# Reading an antibody interface with ComGG, variant by variant

The target is competence protein ComGG from Bacillus subtilis: QYISRCMFEKETKELYIGENLLQNGVLLSIRHVLEERKGQEGTQQFLYGRVSYYIHDTSIKEQKEINLRVSTDSGTERTAQIVFDQKQKKLLRWTE

The starting antibody Fv, with heavy (H:) and light (L:) chains each numbered sequentially, is: VH: QVQLQESGPGLVKPSETLSLTCTVSGFSDKDDEDHWVRQAPGKGLEWLGVIDKSGKTKYNTPFTSRLTISVDTSKNQFSLKLSSVTAADTAVYYCARGRDPHMDHWGQGTLVTVSS VL: EIVLTQSPDFQSVTPKEKVTITCRASQSLFRFLHWYQQKPDQSPKLLIKHSSTLESGIPSRFSGSGSGTDFTLTINSLEAEDAATYYCQQVMSYPLTFGQGTKLEIK

Computed backbone of the complex, before any changes:
């Protein structure tokens, strides 16, 4: 009983941590594009994991394809891909 | 400059344990991970596994029961042990380092032959 | 496990020609694919990361493209020193996997 409850709580926290990191990664990558920062990538360490993002041009000049990797300190990996339109300031697609 | 060097016996008898050490010199990023990759003669590259700075490992599926990767941070070394070897484990073994996880630094490789 | 299939397995090429090598993945990688070069009797060397980002120190005649399942390595004007075996590697998910390799030789 106690072991099962501890495992459930640990799994729930891990899911929350991963989701939080991914949301932060998306926001950081959008800021990078909107601020027209140099470079095509970024990495940010957080208290409970790391996010990395990689920005690629698309055939539409104002649209950027951004690929994200999230790694929690406990070893969970997540990836996502977004398409962001920097002229419209609008997230067009989010695939996990 | 990061440099990696594999060391260990070049000949191992069947059923015994293959044991290799990779010595790393140069500065290391805290997010770097250390990999083992092998290449059988005339064949392609096969990823074996990875270890991070905290000692957490991931192994390629066929090796989960035979492979141990470990790290000794005081010696700037990480190691591979592959138990119960057969002739199929004859290969050049590479250690490599990188993150995200691309491998941008490689050792020169060491041939290990499994033979009676 | 993600399977990577390279094409062709082998190609004999003349210097100065354009060379195209493909890598097809069994499922989407987004852009989490790398290319390595391995010259005879040498360790692999990273050429391109994340499908299209050229690694520092790699000649500009090398380029990569693709997203999803179909990826291409291009050498715009082949040089003799480019005779090697080329591997793609997916880093989308563990276990990490390599393609079977493409060997380039000089005619």
């Amino acid at each position: 009983q106690y072991i099962s409850r501890c495992m459930f709580e640990k799994e729930t926290k891990e899911l929350y941590i991963g989701e939080n990191l991914l949301q932060n990664g998306v926001l950081l990558s959008i800021r990078h594009v909107l601020e027209e920062r140099k470079g095509q990538e970024g990495t940010q360490q957080f208290l409970y994991g790391r996010v990395s993002y990689y920005i690629h041009d698309t055939s539409i000049k104002e649209q950027k394809e951004i690929n994200l990797r999230v790694s929690t300190d406990s070893g969970t990996e997540r990836t996502a891909q977004i398409v962001f339109d920097q002229k419209q300031k609008k997230l067009l697609r989010w695939t996990e | 400059q990061v440099q990696l060097q594999e060391s260990g016996p070049g000949l191992v008898k069947p059923s015994e344990t293959l044991s290799l050490t990779c010595t790393v010199s140069g500065f290391s990023d805290k997010d770097d991970e250390d990999h083992w990759v092998r290449q059988a003669p005339g064949k392609g590259l096969e990823w074996l596994g990875v270890i991070d700075k905290s000692g957490k490992t991931k192994y390629n599926t066929p090796f989960t029961s035979r492979l141990t990767i470990s790290v000794d941070t005081s010696k700037n070394q990480f190691s591979l042990k592959l138990s119960s070897v057969t002739a199929a484990d004859t290969a050049v073994y590479y250690c490599a380092r990188g993150r995200d996880p691309h491998m941008d630094h490689w050792g020169q490789g060491t041939l290990v032959t499994v033979s009676s | 496990e993600i399977v990577l299939t390279q094409s062709p397995d082998f190609q004999s090429v003349t210097p100065k020609e354009k060379v195209t090598i493909t890598c097809r993945a069994s499922q989407s990688l987004f852009r989490f694919l790398h290319w390595y070069q391995q010259k005879p009797d040498q360790s692999p060397k990273l050429l391109i990361k994340h499908s299209s980002t050229l690694e520092s120190g790699i000649p500009s005649r090398f380029s990569g493209s693709g997203s999803g399942t179909d990826f291409t390595l291009t050498i715009n004007s082949l040089e003799a020193e480019d005779a090697a075996t080329y591997y793609c590697q997916q880093v989308m998910s563990y276990p990490l996997t390599f393609g079977q390799g493409t060997k380039l030789e000089i005619k």

Nothing here is measured: the structures are predicted, and each mutation's effect is inferred from those models.

## 1. H:K56Q/H:D100N/L:F30S/L:F32S

In CDR-L1, L:Phe30 covers the target's Thr79, Ala80, Gln81, Thr95 and Glu96 (target residues carry no prefix), while L:Phe32 meets Tyr54, Asn67, Arg69 and Thr79. H:Lys56 in CDR-H2 hydrogen-bonds to the Asp73 backbone, and H:Asp100 in CDR-H3 to Ser52 and Tyr54. What happens when both rings become serines and both charges become amides?

The predicted effect is strongly negative, with no reliable binding pose. Serine probably leaves too much surface uncovered, though any of the mutations could contribute.

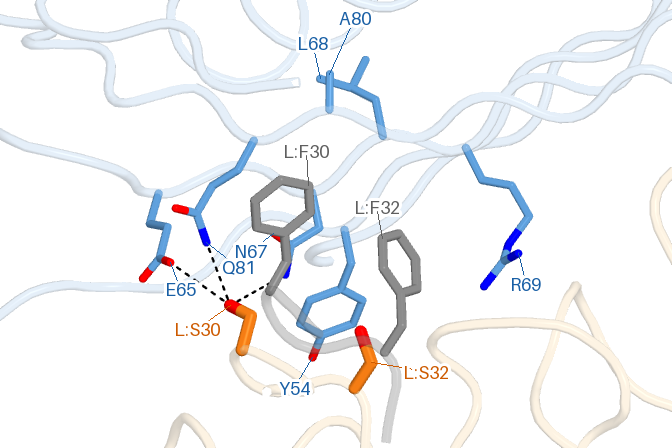
L:F30S/L:F32S near Tyr54, Asn67 and Gln81, with old side chains gray, new ones orange and target residues blue. Throughout, dashed lines are the polar contacts of just the one model drawn; some don't hold up in repeat predictions, and the text doesn't count them.

## 2. H:S54D/H:K56R/L:R31G

L:Arg31, between those phenylalanines, lies against His56 and Asn67 and forms a salt bridge with Glu65. What if it becomes glycine, while arginine takes the place beside Asp73 and H:Ser54, which has no steady contact, turns acidic?

This variant is predicted to bind far worse, and its placement is uncertain. Glycine offers neither packing nor a countercharge for Glu65, a plausible cause.

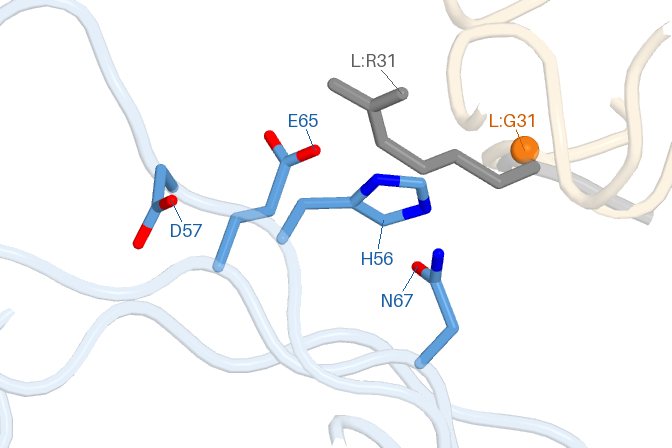
L:R31G beside His56, Glu65 and Asn67.

## 3. H:D100Q/L:F30Y/L:F32M

Suppose L:Phe30, over Ala80, gains a hydroxyl, L:Phe32, against Asn67, becomes methionine, and Ser52's partner H:Asp100 becomes glutamine. How does the complex respond?

Predicted affinity is much lower, and no dependable pose emerges. Similar bulk may not replace the exact shape of the rings, or the lost aspartate may matter.

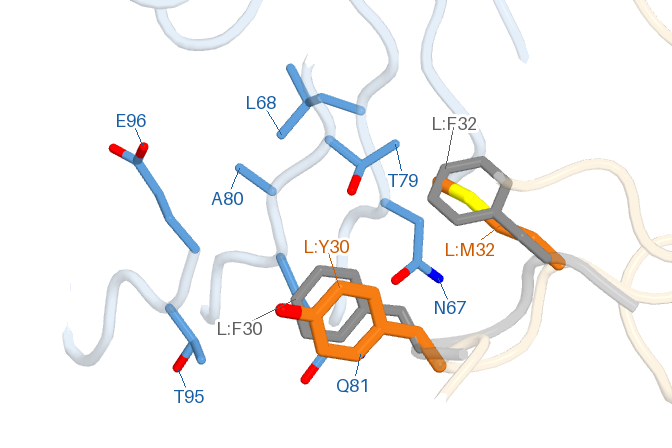
L:F30Y/L:F32M with Asn67, Thr79 and Gln81.

## 4. H:K56E/L:F30Q/L:S52T/L:T53L

In CDR-L2, L:Ser52 and L:Thr53 only graze His56. What follows from enlarging both, reversing the charge beside Asp73 and putting glutamine on L:Phe30's patch?

The combination is computed to be highly unfavorable. L:Thr52 hydrogen-bonds to His56, and L:Leu53 rests on Gln40, Tyr54 and His56. However, H:Glu56 disengages, L:Gln30 merely brushes the target, and L:Phe32 leaves Tyr54 and Asn67. These losses apparently outweigh the gains.

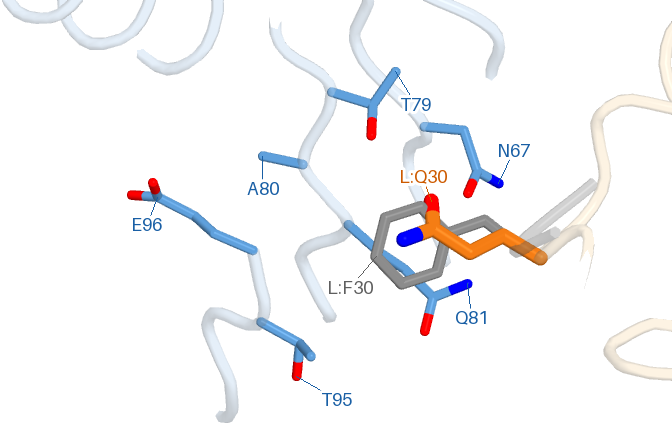
L:F30Q facing Thr79, Ala80 and Gln81.

## 5. L:F30A/L:R31H/L:V91Q

L:Val91 in CDR-L3 hydrogen-bonds to Arg69 through its backbone. How does glutamine fare there, with alanine replacing the ring over Ala80 and histidine replacing Glu65's arginine partner?

The mutations are predicted to destabilize the complex severely, leaving no trustworthy pose. Alanine covers little surface, and histidine, shorter than arginine and mostly neutral, probably cannot sustain the salt bridge.

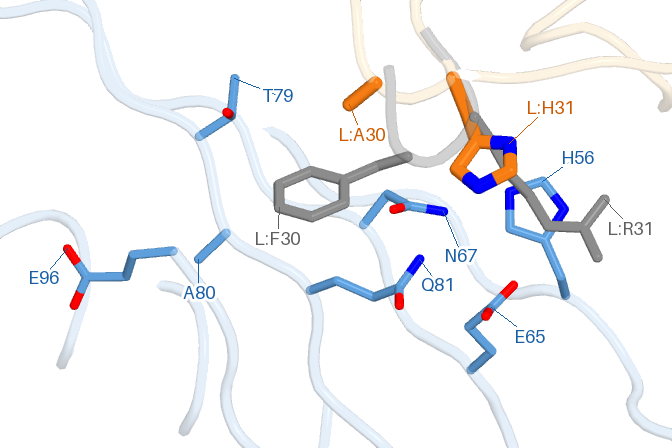
L:F30A/L:R31H near His56, Glu65 and Ala80.

## 6. L:F30Q/L:R31H/L:F32M/L:T53N

Together, L:Phe30, L:Arg31 and L:Phe32 span the target strands bearing His56, Asn67 and Thr79. What if all three change, along with L:Thr53 at the edge of His56?

Binding is expected to be far weaker. Without a settled pose, new contacts cannot be read, but losing two rings and a charge from CDR-L1 is a likely reason.

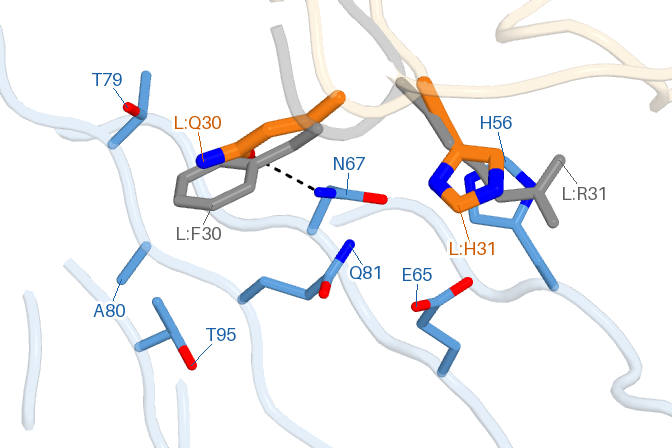
L:F30Q/L:R31H alongside Glu65, Asn67 and Thr79.

## 7. L:R31Y/L:H50L/L:Y94H

L:His50 in CDR-L2 leans on Tyr54, and L:Tyr94 in CDR-L3 on Glu77. What comes of changing both while offering Glu65 a tyrosine in place of arginine?

Predicted affinity falls sharply, and the binder finds no convincing position. Both phenylalanines remain, so they seem insufficient when these other contacts are disturbed.

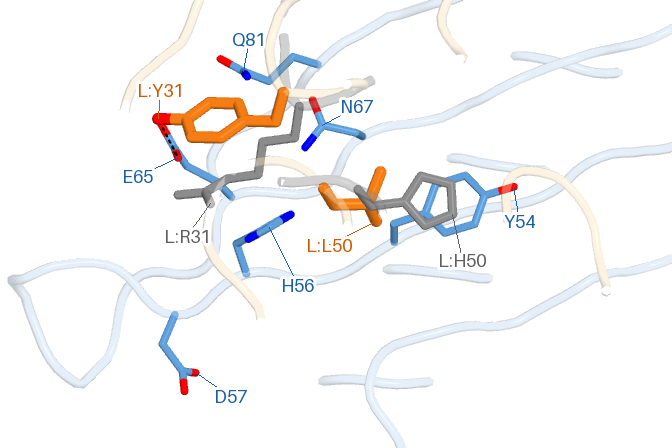
L:R31Y/L:H50L near Tyr54, His56 and Glu65.

## 8. H:K56R/L:R31Y/L:V91Q

What if tyrosine again replaces the arginine at Glu65, now with glutamine for the valine beside Arg69 and arginine for the lysine at Asp73?

The computed effect is again strongly negative, with the pose unresolved. Removing Glu65's positive partner is a recurring suspect, although it is not tested alone.

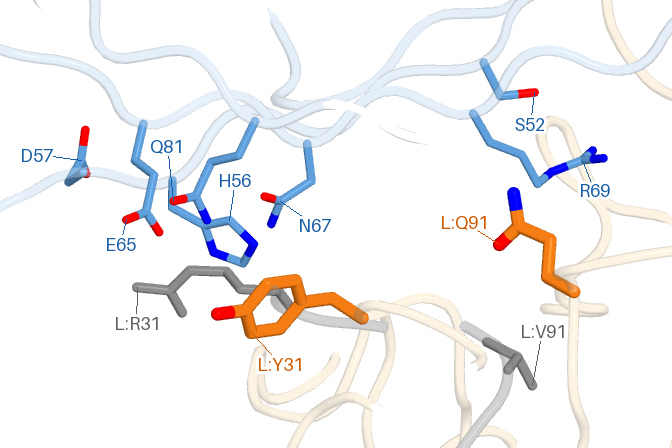
L:R31Y/L:V91Q with His56, Glu65 and Arg69.

## 9. H:D52E/H:D100I/L:F30K

H:Asp52 in CDR-H2 makes no lasting contact. What happens if it lengthens, isoleucine replaces the aspartate bonded to Ser52 and Tyr54, and lysine takes over L:Phe30's patch?

The variant is predicted to bind worse, so the starting design remains the current lead. L:Lys30 hydrogen-bonds to Thr79 and lies on Ala80 and Gln81 but misses Thr95 and Glu96. H:Ile100 meets Arg50, which H:Glu52 skims. Reduced coverage and the loss of H:Asp100's hydrogen bonds may explain the decline.

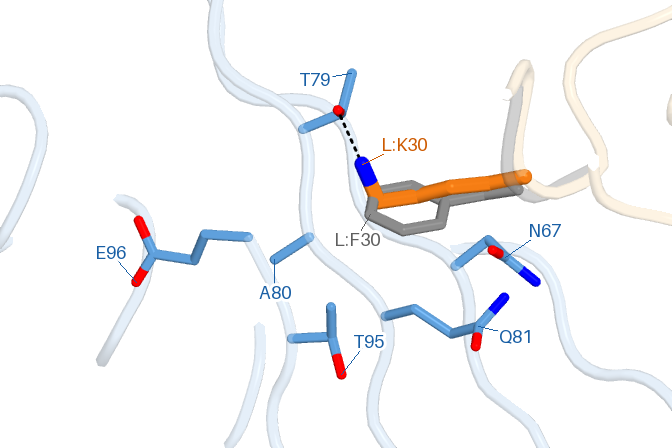
L:F30K beside Thr79, Ala80 and Gln81.

## 10. H:P101Y/L:R31K/L:M92K

H:Pro101 in CDR-H3 scarcely reaches Arg69, and L:Met92 in CDR-L3 sits on Thr79. How do tyrosine and lysine fare in their places, with another lysine replacing the arginine at Glu65?

Predicted affinity is higher, and this variant becomes the current lead. H:Tyr101 packs against Arg69 and Glu77 and hydrogen-bonds to the latter. L:Lys31 keeps the salt bridge and adds a backbone hydrogen bond to Asn67. L:Lys92 stays on Thr79 while its backbone bonds to Arg69. The set probably helps by adding contacts while preserving existing ones.

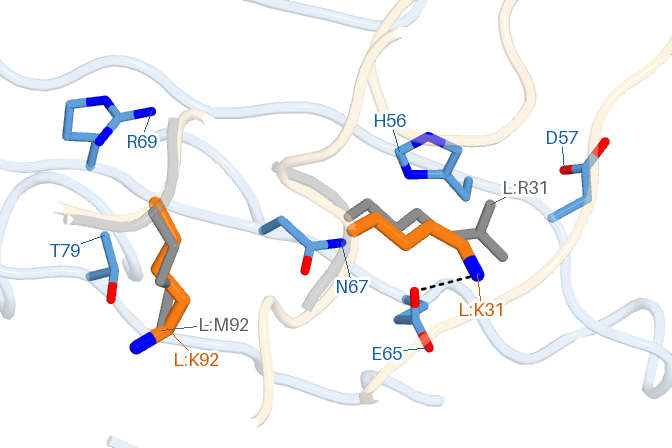
L:R31K/L:M92K near Glu65, Asn67, Arg69 and Thr79.

## 11. H:H102R/L:S52D/L:V91G

H:His102 in CDR-H3 has no steady partner, L:Ser52 grazes His56, and L:Val91 holds Arg69 by a backbone bond. What do two new charges and a glycine do?

The predicted effect is slightly positive, and all three mutations carry forward. H:Arg102 forms a salt bridge with Glu41, L:Asp52 hydrogen-bonds to His56, and L:Gly91 retains the backbone bond, which needs no side chain. Tyr54 gains a hydrogen bond with L:Thr53 but loses one with H:Asp100, along with packing from L:Phe32. That exchange may keep the benefit small.

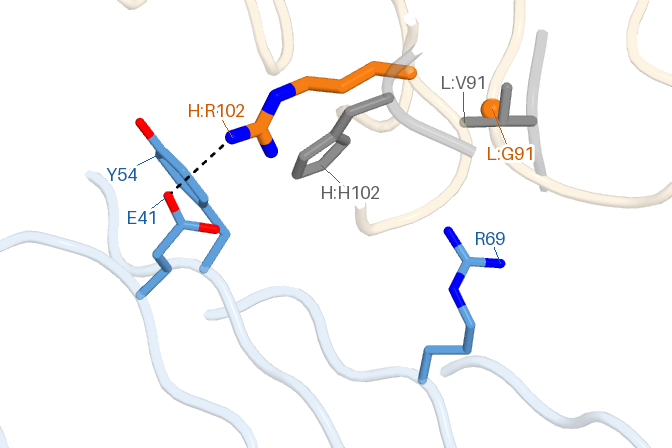
H:H102R/L:V91G with Glu41, Tyr54 and Arg69.

## 12. H:Y101E/L:F30D/L:G91R/L:K92N

H:Tyr101, L:Gly91 and L:Lys92 now all engage Arg69. What if they change together, and aspartate replaces the ring reaching Glu96?

This is computed to be very unfavorable, and no clear pose survives. Repulsion could contribute, since the old arrangement would put acids near Glu77 and Glu96 and an arginine near Arg69.

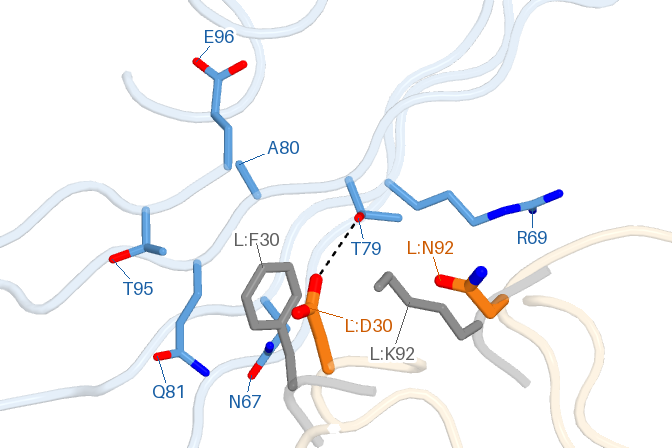
L:F30D/L:K92N near Arg69, Thr79 and Glu96.

## 13. L:F30N/L:D52N/L:K92Y

L:Phe30 and L:Lys92 both touch Thr79. What happens when the first loses its ring, the second gains one, and His56's partner L:Asp52 becomes neutral?

The variant is predicted to bind much worse. L:Asn30 and L:Tyr92 both hydrogen-bond to Thr79, and L:Asn52 still bonds to His56. Yet L:Phe30's broad packing is gone, as are hydrogen bonds from L:Lys31 to Asn67 and L:Thr53 to Tyr54. The new polar contacts seem poor compensation.

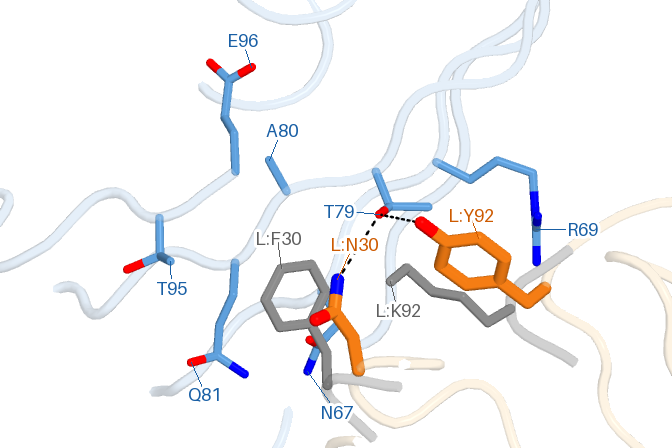
L:F30N/L:K92Y beside Arg69, Thr79 and Gln81.

## 14. L:K31Q/L:H50V/L:T53M

L:His50 and L:Thr53 both rest on Tyr54, while L:Lys31 pairs with Glu65. How does the target receive two nonpolar side chains and a neutral amide instead?

The complex is predicted to be greatly destabilized. The binder adopts a different pose, with L:Gln31 and L:Val50 bonding to Arg69, and L:Val50 and L:Met53 against Tyr54. The replaced polar groups may have helped set its alignment.

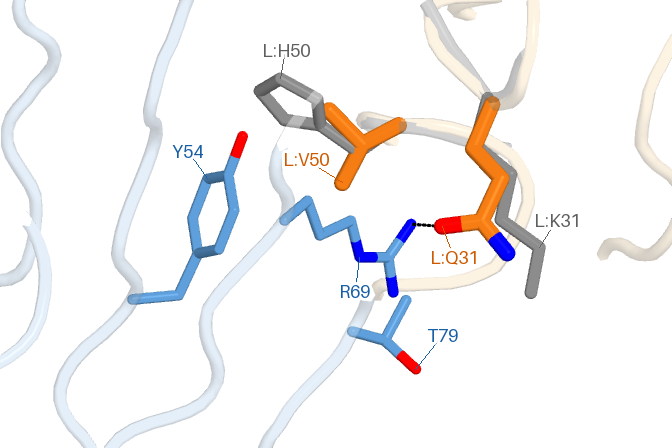
L:K31Q/L:H50V near Tyr54, Arg69 and Thr79, with the old binder laid onto the new pose.

## 15. H:D31F/H:E33L/H:R99K/L:F30L

In CDR-H1, H:Asp31 contacts Thr43 and H:Glu33 brushes Arg50; in CDR-H3, H:Arg99 pairs with Glu41. What if both acids turn hydrophobic, the arginine becomes lysine, and leucine occupies L:Phe30's patch?

Predicted affinity is lower. H:Phe31 covers Thr43 and Arg50 and H:Lys99 keeps the salt bridge, but H:Leu33 finds no partner and H:Arg102 loses its bridge to Glu41. L:Leu30 falls short of Thr95 and Glu96, suggesting that hydrophobicity alone is not enough there.

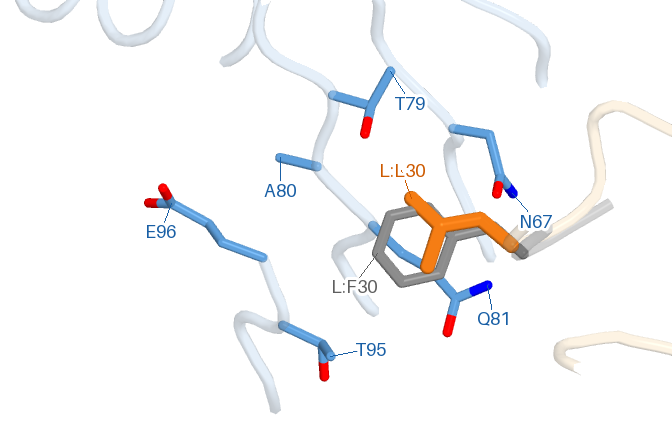
L:F30L with Thr79, Gln81, Thr95 and Glu96.

## 16. H:K30E/H:R99K/L:L29I/L:Y94T

H:Lys30 in CDR-H1 and L:Leu29 in CDR-L1 lack steady target contacts, L:Tyr94 now only skims Glu77, and H:Arg99 bridges to Glu41. What results from changing all four?

The set is computed to be slightly favorable and becomes the current lead. H:Glu30 just reaches Gln45, while the other three new residues make no lasting contact. L:Lys92 gains a hydrogen bond to Thr79, and L:Phe32 leaves Arg69. These contacts do not clearly explain the gain.

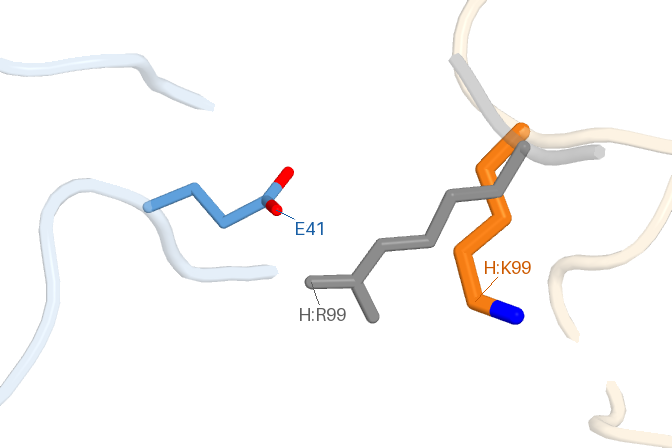
H:R99K shown with Glu41.

## 17. H:D100W/L:F30H/L:K31Q

H:Asp100 now bonds to Ser52 and forms a salt bridge with Arg69. How does tryptophan fare there, with histidine on L:Phe30's patch and glutamine replacing the lysine at Glu65?

The predicted effect is negative. H:Trp100 spreads over Ser52, Tyr53 and Tyr54 and hydrogen-bonds to Glu41, while L:Gln31 bonds to Asn67. Both positions lose their salt bridges, as does H:Arg102, and L:His30 misses Thr79 and Glu96. The added bulk apparently cannot repay those losses.

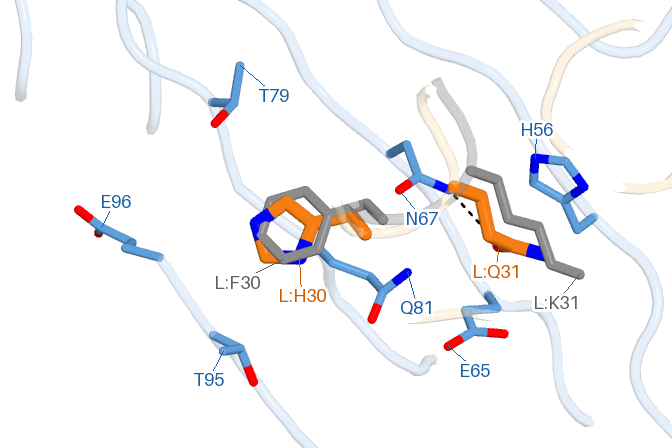
L:F30H/L:K31Q near Glu65, Asn67 and Gln81.

## 18. H:K56T/L:K31Y/L:D52S

H:Lys56, L:Lys31 and L:Asp52 engage Asp73, Glu65 and His56, respectively. What if each exchanges its charge for a hydroxyl?

This variant is predicted to bind worse, and the current lead stands. L:Tyr31 packs against His56, Glu65 and Asn67 but gives Glu65 a hydrogen bond instead of a salt bridge. H:Thr56 and L:Ser52 make only glancing contact. Weaker polar pairing is the likely cost.

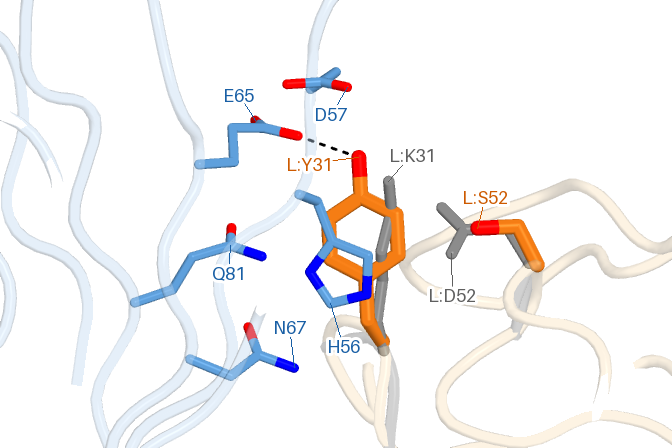
L:K31Y/L:D52S beside His56, Glu65 and Asn67.

## What does ComGG want from a binder?

Variant 16 is the best overall and is predicted to bind far better than the start. It carries H:K30E/H:R99K/H:P101Y/H:H102R and L:L29I/L:R31K/L:S52D/L:V91G/L:M92K/L:Y94T.

Its sequence is: VH: QVQLQESGPGLVKPSETLSLTCTVSGFSDEDDEDHWVRQAPGKGLEWLGVIDKSGKTKYNTPFTSRLTISVDTSKNQFSLKLSSVTAADTAVYYCARGKDYRMDHWGQGTLVTVSS VL: EIVLTQSPDFQSVTPKEKVTITCRASQSIFKFLHWYQQKPDQSPKLLIKHSDTLESGIPSRFSGSGSGTDFTLTINSLEAEDAATYYCQQGKSTPLTFGQGTKLEIK

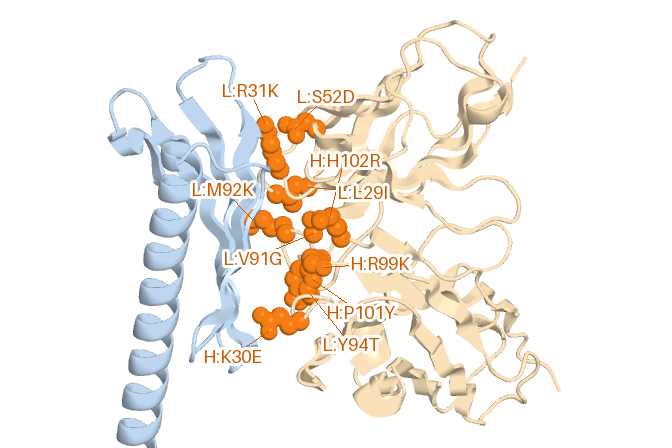
The final complex, with the target pale blue, the binder pale orange and side chains that differ from the start as orange spheres.

Because mutations always come in groups, each positional preference is an inference. In the light chain, the predictions favor L:Phe30 and L:Phe32 against the target's strands, with a positive residue between them for Glu65. They also favor L:His50 and L:Thr53 on Tyr54, L:Asp52 bonding to His56, and backbone hydrogen bonds from L:Gly91 and L:Lys92 to Arg69.

In the heavy chain, they favor acidic H:Asp100 for Ser52 and Arg69, aromatic H:Tyr101 across Arg69 and Glu77, and long basic side chains reaching Glu41 (H:Arg102) and the Asp73 backbone (H:Lys56).

They disfavor giving up broad packing for scattered hydrogen bonds. Above all, every variant that replaces L:Phe30, even with tyrosine or leucine, or removes the positive charge facing Glu65 has lower predicted affinity.